Shaping a nanobody against a PLD phosphodiesterase domain protein

The target is a PLD phosphodiesterase domain-containing protein from an unclassified member of the Bacteroidota, possibly a single domain of the full protein. Its site is a mostly helical surface where leucines and isoleucines lie among charged and polar side chains. The binder is a 113-residue nanobody. All structures and effects on binding here are computed rather than measured, and may be mistaken.

Target sequence: MIILYGEELVKELRKHSDNLTERLWIAVPFIGGLQSVRKIIGKNWIENPNVSIRLLTDTDEFNHFNSETIQLIHERGEIKHLSGLHAKIFITDNDCLITSANLTNTAFSKRHEIGIYLDNKASNDTIEVFEEWWKKAEKVSLENLNQLIKKKTTSTEEQSGNHLKTIWVLPSDP

Starting nanobody: QVQLVESGGGLVQPGRSLRLSCAASGYELPFIYLAWYRQAPGKQRELVASIIGSDIINYADSVKGRFTISRDNGKNTVYLQMNSLKPEDTAVYYCNVKSKYYWGQGTQVTVSS

The predicted pose of the binder on its target:
Amino acid sequence: MIILYGEELVKELRKHSDNLTERLWIAVPFIGGLQSVRKIIGKNWIENPNVSIRLLTDTDEFNHFNSETIQLIHERGEIKHLSGLHAKIFITDNDCLITSANLTNTAFSKRHEIGIYLDNKASNDTIEVFEEWWKKAEKVSLENLNQLIKKKTTSTEEQSGNHLKTIWVLPSDP
Amino acid sequence: QVQLVESGGGLVQPGRSLRLSCAASGYELPFIYLAWYRQAPGKQRELVASIIGSDIINYADSVKGRFTISRDNGKNTVYLQMNSLKPEDTAVYYCNVKSKYYWGQGTQVTVSS
């Protein structure tokens, strides 16, 4: 069990994310821009076709998500929406980081964040929880993503000086 | 379905330049990740350059300072400007969108006296 904070948090995450062979599965409510993601989890997940990519997030928690980052993740893997998700979990192959930090540069460089990297049984239990949530979550299709990006752009142009949450429109009934 | 069409290859003398183009179609959003790879005879395909979004650019060490990757904003077209070409740059060059693992047919670049 390794407690991580400060610079060691991002250093340890990068050590795992630069050497992926199987999966990078992320549960977070907030996601920063492309430069932030590049700094925090590198680029090997983009360029290695053997790495399975999943993002589990809650659109009700997003006031500001980076459209390009979400598009890149959708291009490379799958995105699902789970209402009420507030966990911050980075599954790197068979090891897991549980942390207070979102996938944002602010969290990993400016705030006091803490985390723990898990292996063996604790990592396996965390992966099982992610899989249970993933099964319940609703797929974000390309059509849903396009509509969301359009609505976000329109709202920004119409609401000068005010900030509005993006409304997530899902194509299927529960 | 995604389709990639490369063009601009050819036979050139050392020290000359070529510009490769790749047009991508069949996807509703602009691709965020675009890349050029190359494969010389008897060797594995290697990354030459990649561009993520508009300004996150990466180059293989062997081409830094000589090659420039760029893209047309709002279009799914990527370019590779290849200056100061050397015989070791001889290869088939491939356009790639990594998010869907789609490859073009390749365009041959031959650098020879």
């Amino acid at each position: 069990m390794i407690i991580l904070y400060g610079e060691e948090l991002v250093k340890e995450l990068r050590k795992h994310s630069d050497n992926l062979t199987e999966r990078l599965w992320i549960a977070v409510p907030f996601i920063g821009g492309l430069q932030s993601v590049r700094k925090i989890i590198g680029k090997n997940w983009i360029e290695n076709p053997n790495v399975s990519i999943r993002l589990l997030t809650d659109t009700d928690e997003f006031n500001h998500f980076n459209s390009e980052t979400i598009q890149l993740i959708h291009e490379r893997g799958e995105i699902k929406h789970l209402s009420g998700l507030h966990a911050k979990i980075f599954i790197t192959d068979n090891d897991c980081l549980i942390t207070s930090a979102n996938l944002t540069n602010t969290a990993f460089s400016k705030r006091h964040e803490i985390g723990i990297y898990l292996d063996n049984k604790a990592s396996n239990d965390t992966i099982e929880v992610f899989e249970e949530w993933w099964k319940k979550a609703e797929k974000v299709s390309l059509e849903n993503l396009n509509q969301l990006i359009k609505k976000k752009t329109t709202s920004t142009e119409e609401q000068s000086g005010n900030h509005l949450k993006t409304i997530w429109v899902l194509p299927s009934d529960p | 379905q995604v389709q990639l069409v490369e063009s601009g290859g050819g036979l050139v003398q050392p020290g000359r330049s070529l510009r490769l183009s790749c047009a991508a179609s069949g996807y509703e959003l602009p691709f965020i990740y675009l890349a050029w790879y190359r494969q010389a005879p008897g060797k594995q395909r290697e990354l030459v350059a990649s561009i993520i979004g508009s300004d996150i650019i990466n180059y293989a060490d062997s081409v830094k300072g000589r090659f420039t990757i760029s893209r047309d904003n709002g279009k799914n077209t990527v370019y590779l400007q290849m200056n100061s070409l050397k015989p070791e740059d001889t290869a088939v060059y491939y356009c790639n969108v990594k998010s869907k693992y789609y490859w073009g047919q390749g365009t041959q670049v031959t650098v020879s006296s």

Numbering runs sequentially along each chain and follows no antibody scheme. At the start, the binder's CDR1 loop stretches from target Ile46 across Glu75 to Asn146, CDR2 lies by target Leu34, and CDR3 reaches target Arg76. Each candidate changes the current lead, the best design so far, and is compared with it.

We begin with Y27W/Y33K in CDR1. Binder Tyr27 rests on target Glu75 and Leu142, while Tyr33 lies against Ile46 and Glu47 and hydrogen-bonds through its backbone to Glu75. Once Y27W/Y33K is in the sequence, predicted affinity is far lower. The variant has no reliable placement on the target, and we cannot tell which change is responsible.

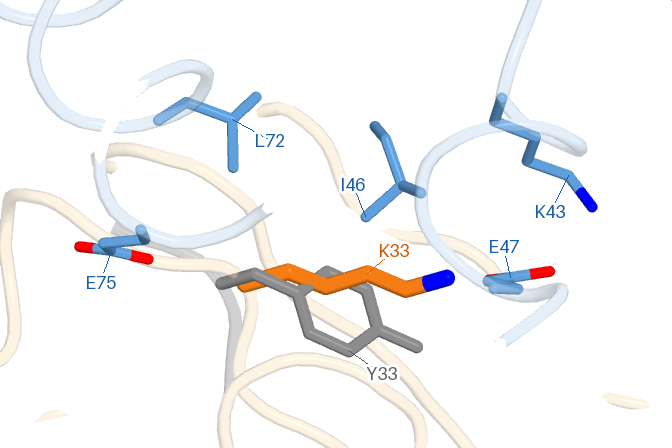
Y33K, laid onto the earlier pose, near target Ile46, Glu47 and Glu75, with the old side chain gray, the new one orange and target residues blue. These views use one predicted model apiece and draw its polar contacts as dashes; the discussion ignores those that don't recur across predictions.

I32A shortens a binder side chain nestled among target Leu34, Glu68, Gln71, Leu72 and Glu75. Where I32A is made, computed affinity falls steeply. No trustworthy pose emerges, plausibly because a methyl group cannot fill the space that isoleucine occupies.

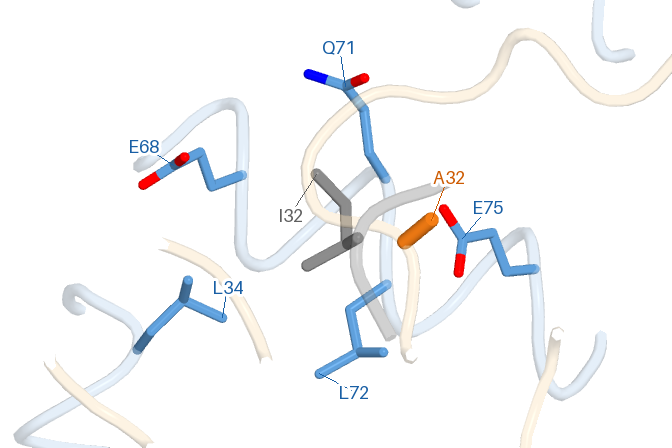
I32A, laid onto the earlier pose, among target Leu34, Glu68, Gln71, Leu72 and Glu75.

S99V/K100R alters CDR3, where binder Ser99 touches target Arg76 and Lys100 has no lasting contact. This variant is predicted to bind more strongly than the current lead, and it takes over. Val99 meets both Arg76 and Ile46 of the target, while Arg100 only grazes Glu47 and Pro49. Binder Ile52 gains target Leu72, though Ile32 loses Leu34 and Ile56 loses Gln35. Extra nonpolar packing may help, but the two changes share the credit.

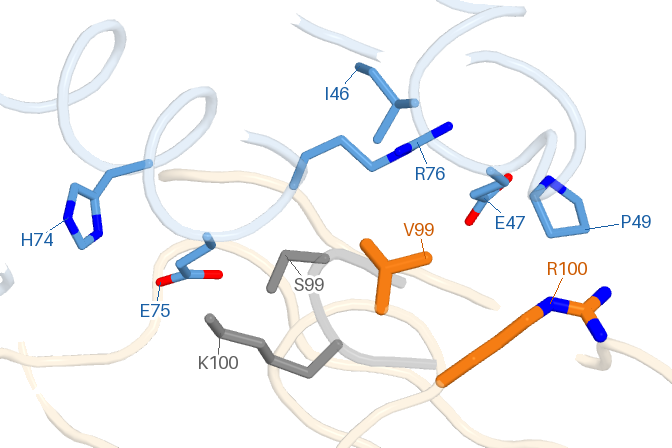
S99V/K100R with target Ile46, Glu47, Pro49 and Arg76.

On this new background, K98G removes a CDR3 side chain that leans on target Glu75. The expectation is that K98G strengthens binding, so it joins S99V/K100R in the current lead. Gly98 hardly reaches Glu75, but binder Val99 now packs there, and Arg100 forms a backbone-to-backbone hydrogen bond with it and settles against target Arg76. Binder Leu29 loses target Leu145. Glycine probably gives the loop the room or flexibility to lie closer, which can be worth more than a lysine beside a glutamate.

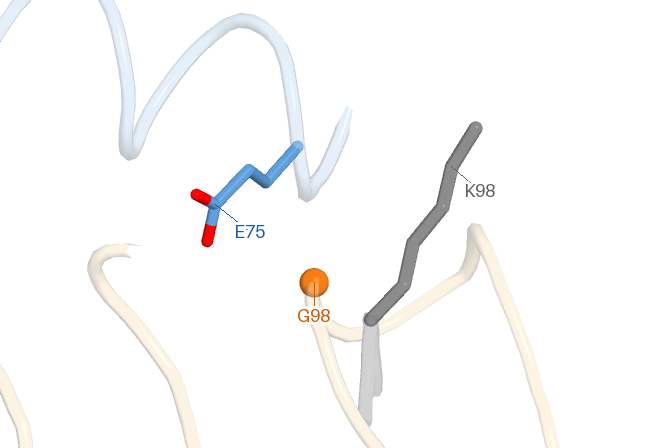
K98G beside target Glu75.

I52V trims a CDR2 residue that sits against target Ile46 and Leu72. The computed verdict on I52V is that it matters little, and the current lead stays. Val52 keeps Leu72 and trades Ile46 for target Leu34, so one hydrophobic contact seems to stand in for another.

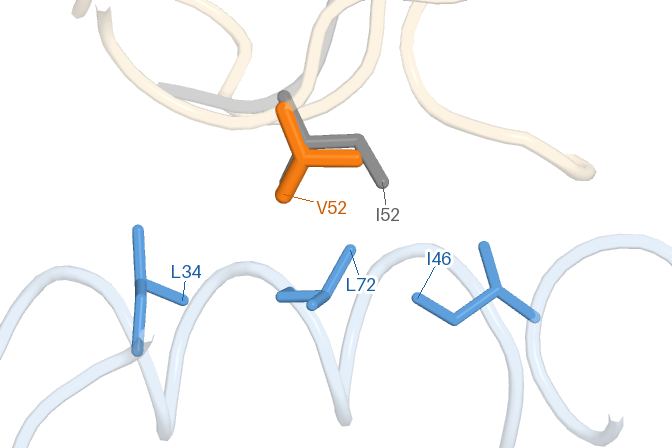
I52V with target Leu34, Ile46 and Leu72.

E28Q/L29Q returns to CDR1. In the current lead, binder Glu28 forms a salt bridge with target Lys150, and Leu29 lies on Asn146 and Ile149. If E28Q/L29Q goes ahead, the current lead is predicted to remain the better binder. Gln28 finds no stable partner and Gln29 only brushes target Gln71 and Ile149. The pose shifts, with binder Arg100 gaining target Pro49 but Tyr101 losing its hydrogen bonds to His74. The missing charge, the missing nonpolar side chain or both could be the cause.

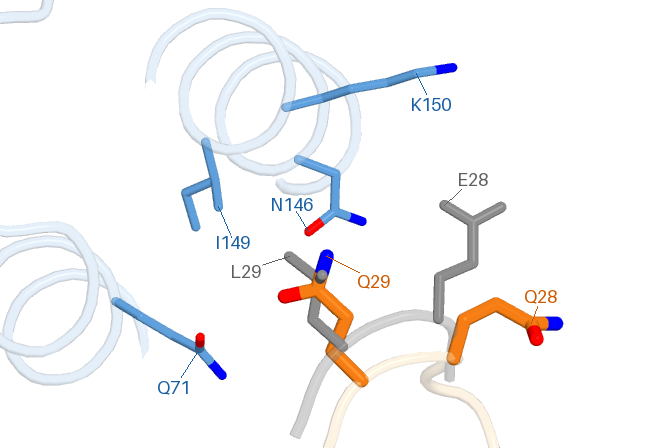
E28Q/L29Q with target Gln71, Asn146, Ile149 and Lys150.

Y27L/I32F moves an aromatic ring from one CDR1 position to another. Binder Tyr27 now touches target Leu142 and hydrogen-bonds to Asn146, and Ile32 sits among Glu68, Gln71, Leu72 and Glu75. With Y27L/I32F in the sequence, modelled affinity is much lower, and no dependable pose is found. Phenylalanine may be too bulky at 32, and leucine cannot supply the tyrosine's hydrogen bond, but the effects cannot be separated.

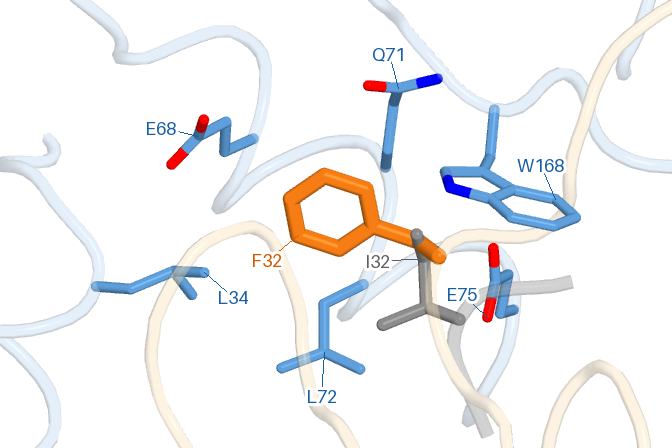
I32F among target Glu68, Gln71, Leu72 and Glu75.

In F31Y/Y33K, binder Phe31 starts against target Glu75, and Tyr33 covers Ile46 and Glu47, now with a hydrogen bond to Glu47. Where this pair is introduced, predicted affinity drops sharply. Again the complex cannot be placed with confidence. Suspicion falls on Y33K, common to two such results, although it is not tested alone. A nearby glutamate does not guarantee that lysine will suit a position.

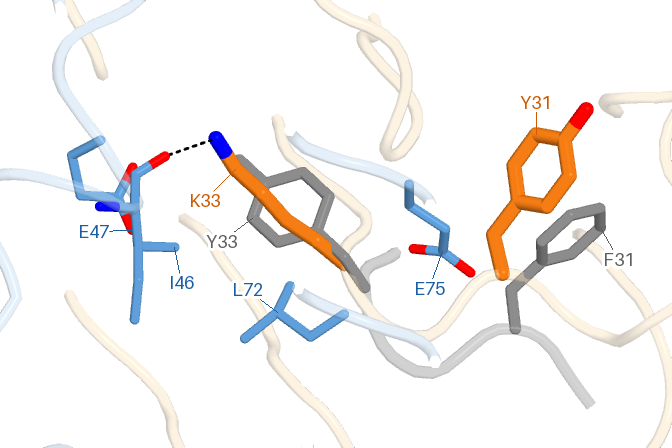
F31Y/Y33K with target Ile46, Glu47, Leu72 and Glu75.

I52L swaps the binder isoleucine touching target Ile46 and Leu72 for its isomer. Assessed for binding, the variant is predicted to be far weaker than the current lead. Leu52 holds only Leu72. Binder Tyr33 and Ser50 lose their hydrogen bonds to target Glu47, and Val99 leaves Glu75, despite some new contacts from Glu28 and Leu29. Since valine is tolerated, the position probably prefers a side chain branched at the beta carbon.

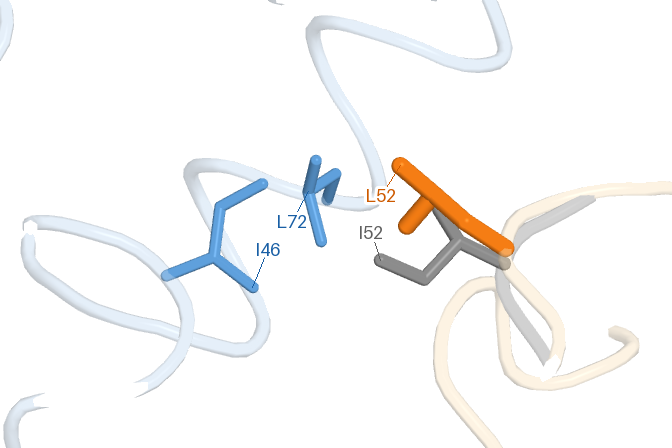
I52L with target Ile46 and Leu72.

L34M changes the binder's own Leu34, a CDR1 residue with no persistent target contact. We expect L34M to leave binding about unchanged, and it is not kept. Met34 also stays clear of the target, which likely explains the indifference, although binder Phe31 loses its contact with target Glu75.

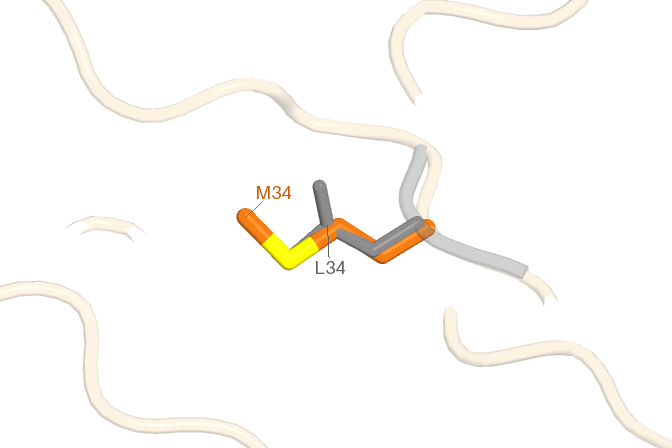
L34M, with no target residue close enough to be drawn.

Y101F removes a hydroxyl from CDR3. Binder Tyr101 lies on target His74, Glu75 and Leu142, hydrogen-bonding to the His74 side chain and to the backbones of His74 and Glu75. The predicted verdict on Y101F is detrimental. Phe101 has none of those contacts and rests on target Arg76, suggesting that the hydroxyl holds the ring in its place.

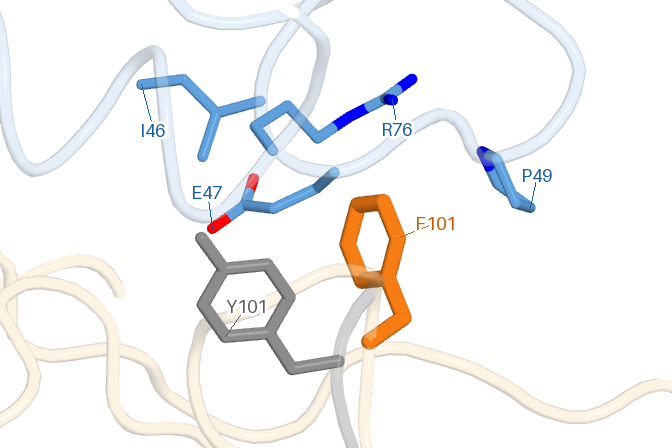
Y101F, with the old binder laid onto the new pose, near target Ile46, Glu47, Pro49 and Arg76.

L29S/Y33F changes binder Leu29, which touches target Asn146 and Ile149, and Tyr33, which touches Ile46 and hydrogen-bonds to Glu47. If L29S/Y33F goes ahead, the current lead is expected to be the better binder by a wide margin. Ser29 loses steady contact, while Phe33 keeps its packing and adds target Arg76 but cannot bond to Glu47. The pose moves, creating hydrogen bonds to Arg76 and the Glu47 backbone while breaking the one from binder Asn58 to target Lys43. Either change could drive the loss.

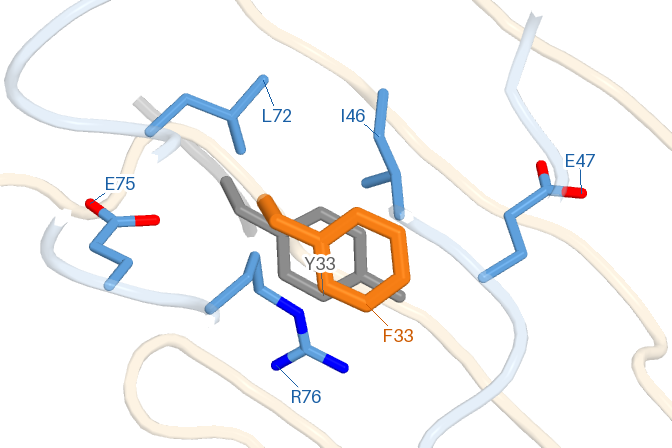
Y33F with target Ile46, Glu47, Glu75 and Arg76.

I32S puts a small polar residue where binder Ile32 meets target Glu68, Gln71, Leu72 and Glu75. Once I32S is present, predicted affinity is far lower. Ser32 keeps the backbone hydrogen bond to Glu75 but packs only against Leu72, and a new bond from the backbone of binder Ser54 to target Glu68 does not compensate. As with alanine, the space is probably underfilled.

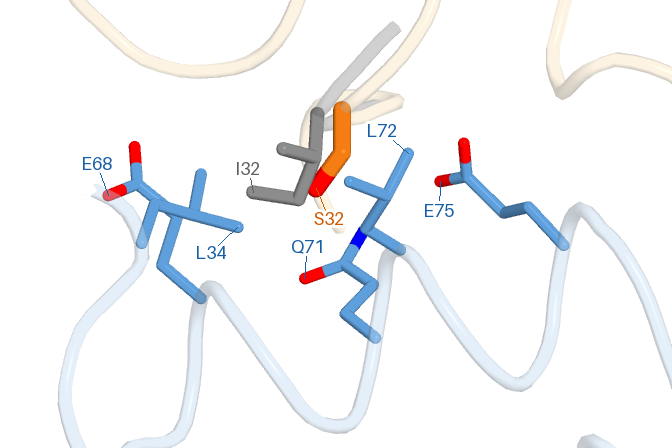
I32S among target Glu68, Gln71, Leu72 and Glu75.

Y33I replaces the binder ring lying over target Ile46 and Glu47 with an aliphatic group. Where Y33I is made, computed affinity plunges. Ile33 retains the backbone bond to target Glu75 but touches Leu72 in place of the tyrosine's partners. Binder Ser50 and Asn58 also lose their hydrogen bonds to target Glu47 and Lys43. Hydrophobicity alone appears insufficient here.

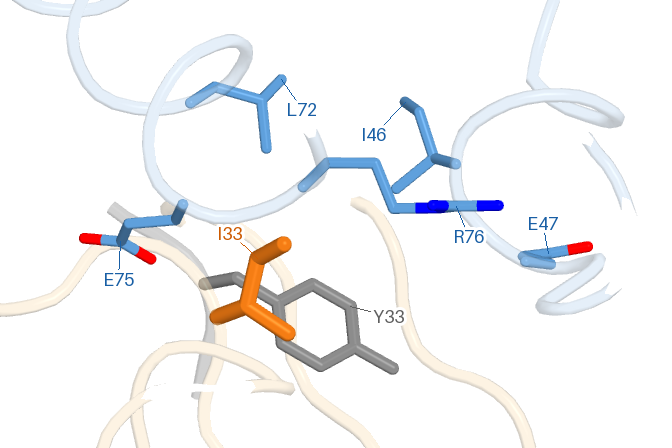
Y33I with target Ile46, Glu47, Leu72 and Glu75.

Y27R brings a positive charge to the spot where binder Tyr27 contacts target Leu142 and hydrogen-bonds to Asn146. This variant is modelled as binding less strongly than the current lead. Arg27 gives up both partners for a salt bridge with target Glu75, and binder Val99 gains Ile46. The new ion pair seems worth less than the ring's packing and hydrogen bond.

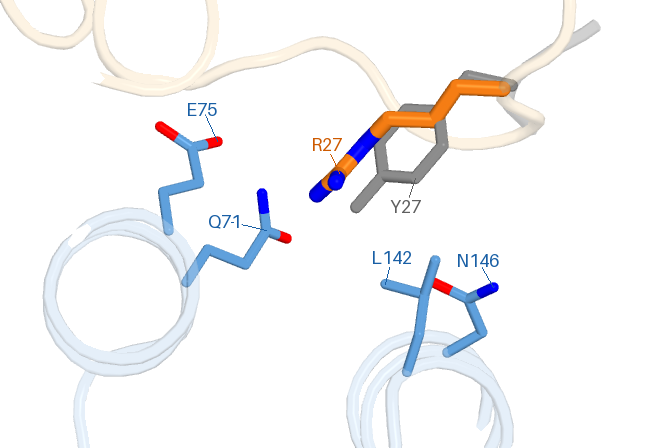
Y27R with target Glu75, Leu142 and Asn146.

I32N places an amide of similar size in binder Ile32's niche among target Glu68, Gln71, Leu72 and Glu75. The expectation is that I32N greatly weakens binding. Like serine, Asn32 keeps only the Leu72 contact and the backbone bond to Glu75. Nonpolar character and shape therefore seem to matter along with size.

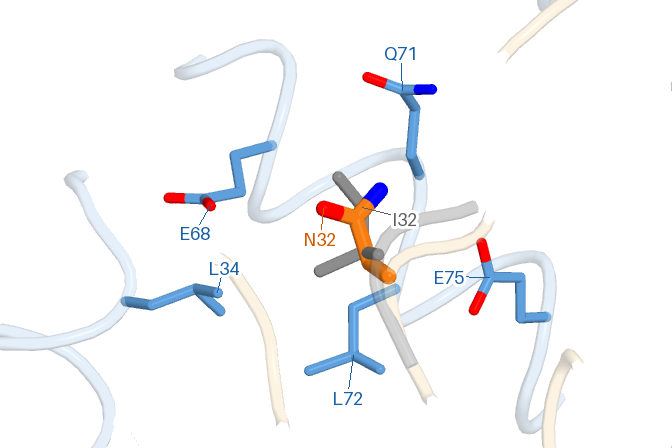
I32N among target Glu68, Gln71, Leu72 and Glu75.

L29F/P30K changes binder Leu29, on target Asn146 and Ile149, and Pro30, whose backbone hydrogen-bonds to Gln71. The computed verdict is roughly neutral, so the current lead is retained. Phe29 lies on target Asn146 and Lys150, and Lys30 keeps the backbone bond while adding a salt bridge to Glu68. Binder Phe31 loses target Glu75. Gains and losses may cancel, or these positions may simply be accommodating.

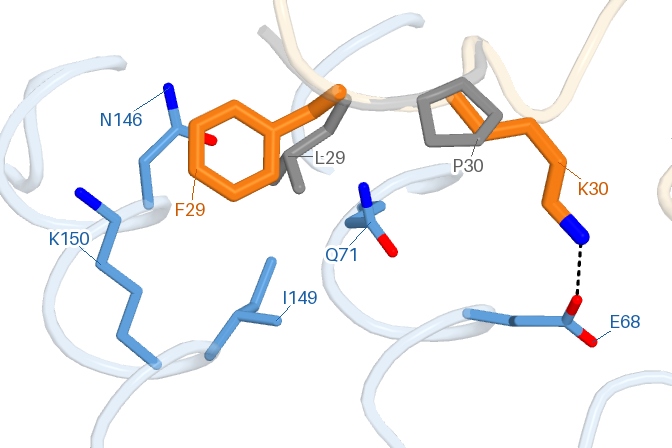
L29F/P30K with target Glu68, Gln71, Asn146, Ile149 and Lys150.

Y33A cuts binder Tyr33, which packs against target Ile46 and bonds to Glu47, down to a methyl group. If Y33A goes ahead, the current lead is predicted to outperform it by far. Only the backbone bond to target Glu75 survives at this position. As with isoleucine, binder Ser50 and Asn58 lose their bonds to target Glu47 and Lys43, so the tyrosine likely steadies its CDR2 neighbours too.

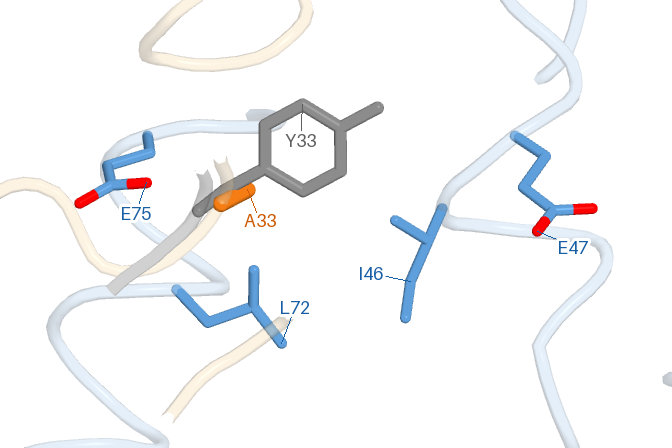
Y33A with target Ile46, Glu47, Leu72 and Glu75.

The best design overall carries K98G/S99V/K100R, all in CDR3. It is predicted to bind far better than the starting nanobody, and its modelled interface is moderately confident.

Final nanobody: QVQLVESGGGLVQPGRSLRLSCAASGYELPFIYLAWYRQAPGKQRELVASIIGSDIINYADSVKGRFTISRDNGKNTVYLQMNSLKPEDTAVYYCNVGVRYYWGQGTQVTVSS

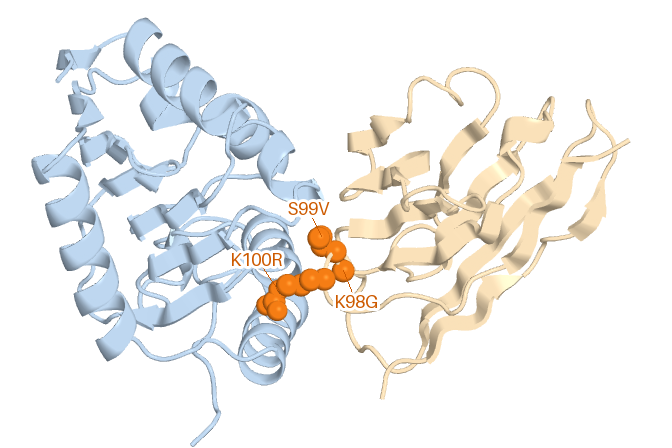
The final complex, with the target pale blue, the binder pale orange and side chains that differ from the start as orange spheres.

What the predictions favor is a binder gathered around target Glu75, with backbone hydrogen bonds to it from binder positions 32, 33 and 100. Position 32 wants isoleucine against target Leu72 and its neighbours, and position 33 wants tyrosine spanning Ile46 and Glu47. Position 52 takes a beta-branched isoleucine or valine. Tyrosine is also preferred at 27, by target Leu142 and Asn146, and at 101, where its hydroxyl reaches His74. CDR3 does best with glycine at 98 followed by valine and arginine, lying close along target Glu75 and Arg76. With less certainty, since they are only changed in pairs, position 28 suits an acid facing target Lys150 and position 29 a sizeable nonpolar group.

The predictions argue against small or polar residues at 32, replacing the tyrosine at 33, leucine at 52 and removing the hydroxyl at 101. They also discourage trading a well-seated side chain for a charge merely because a target glutamate lies nearby.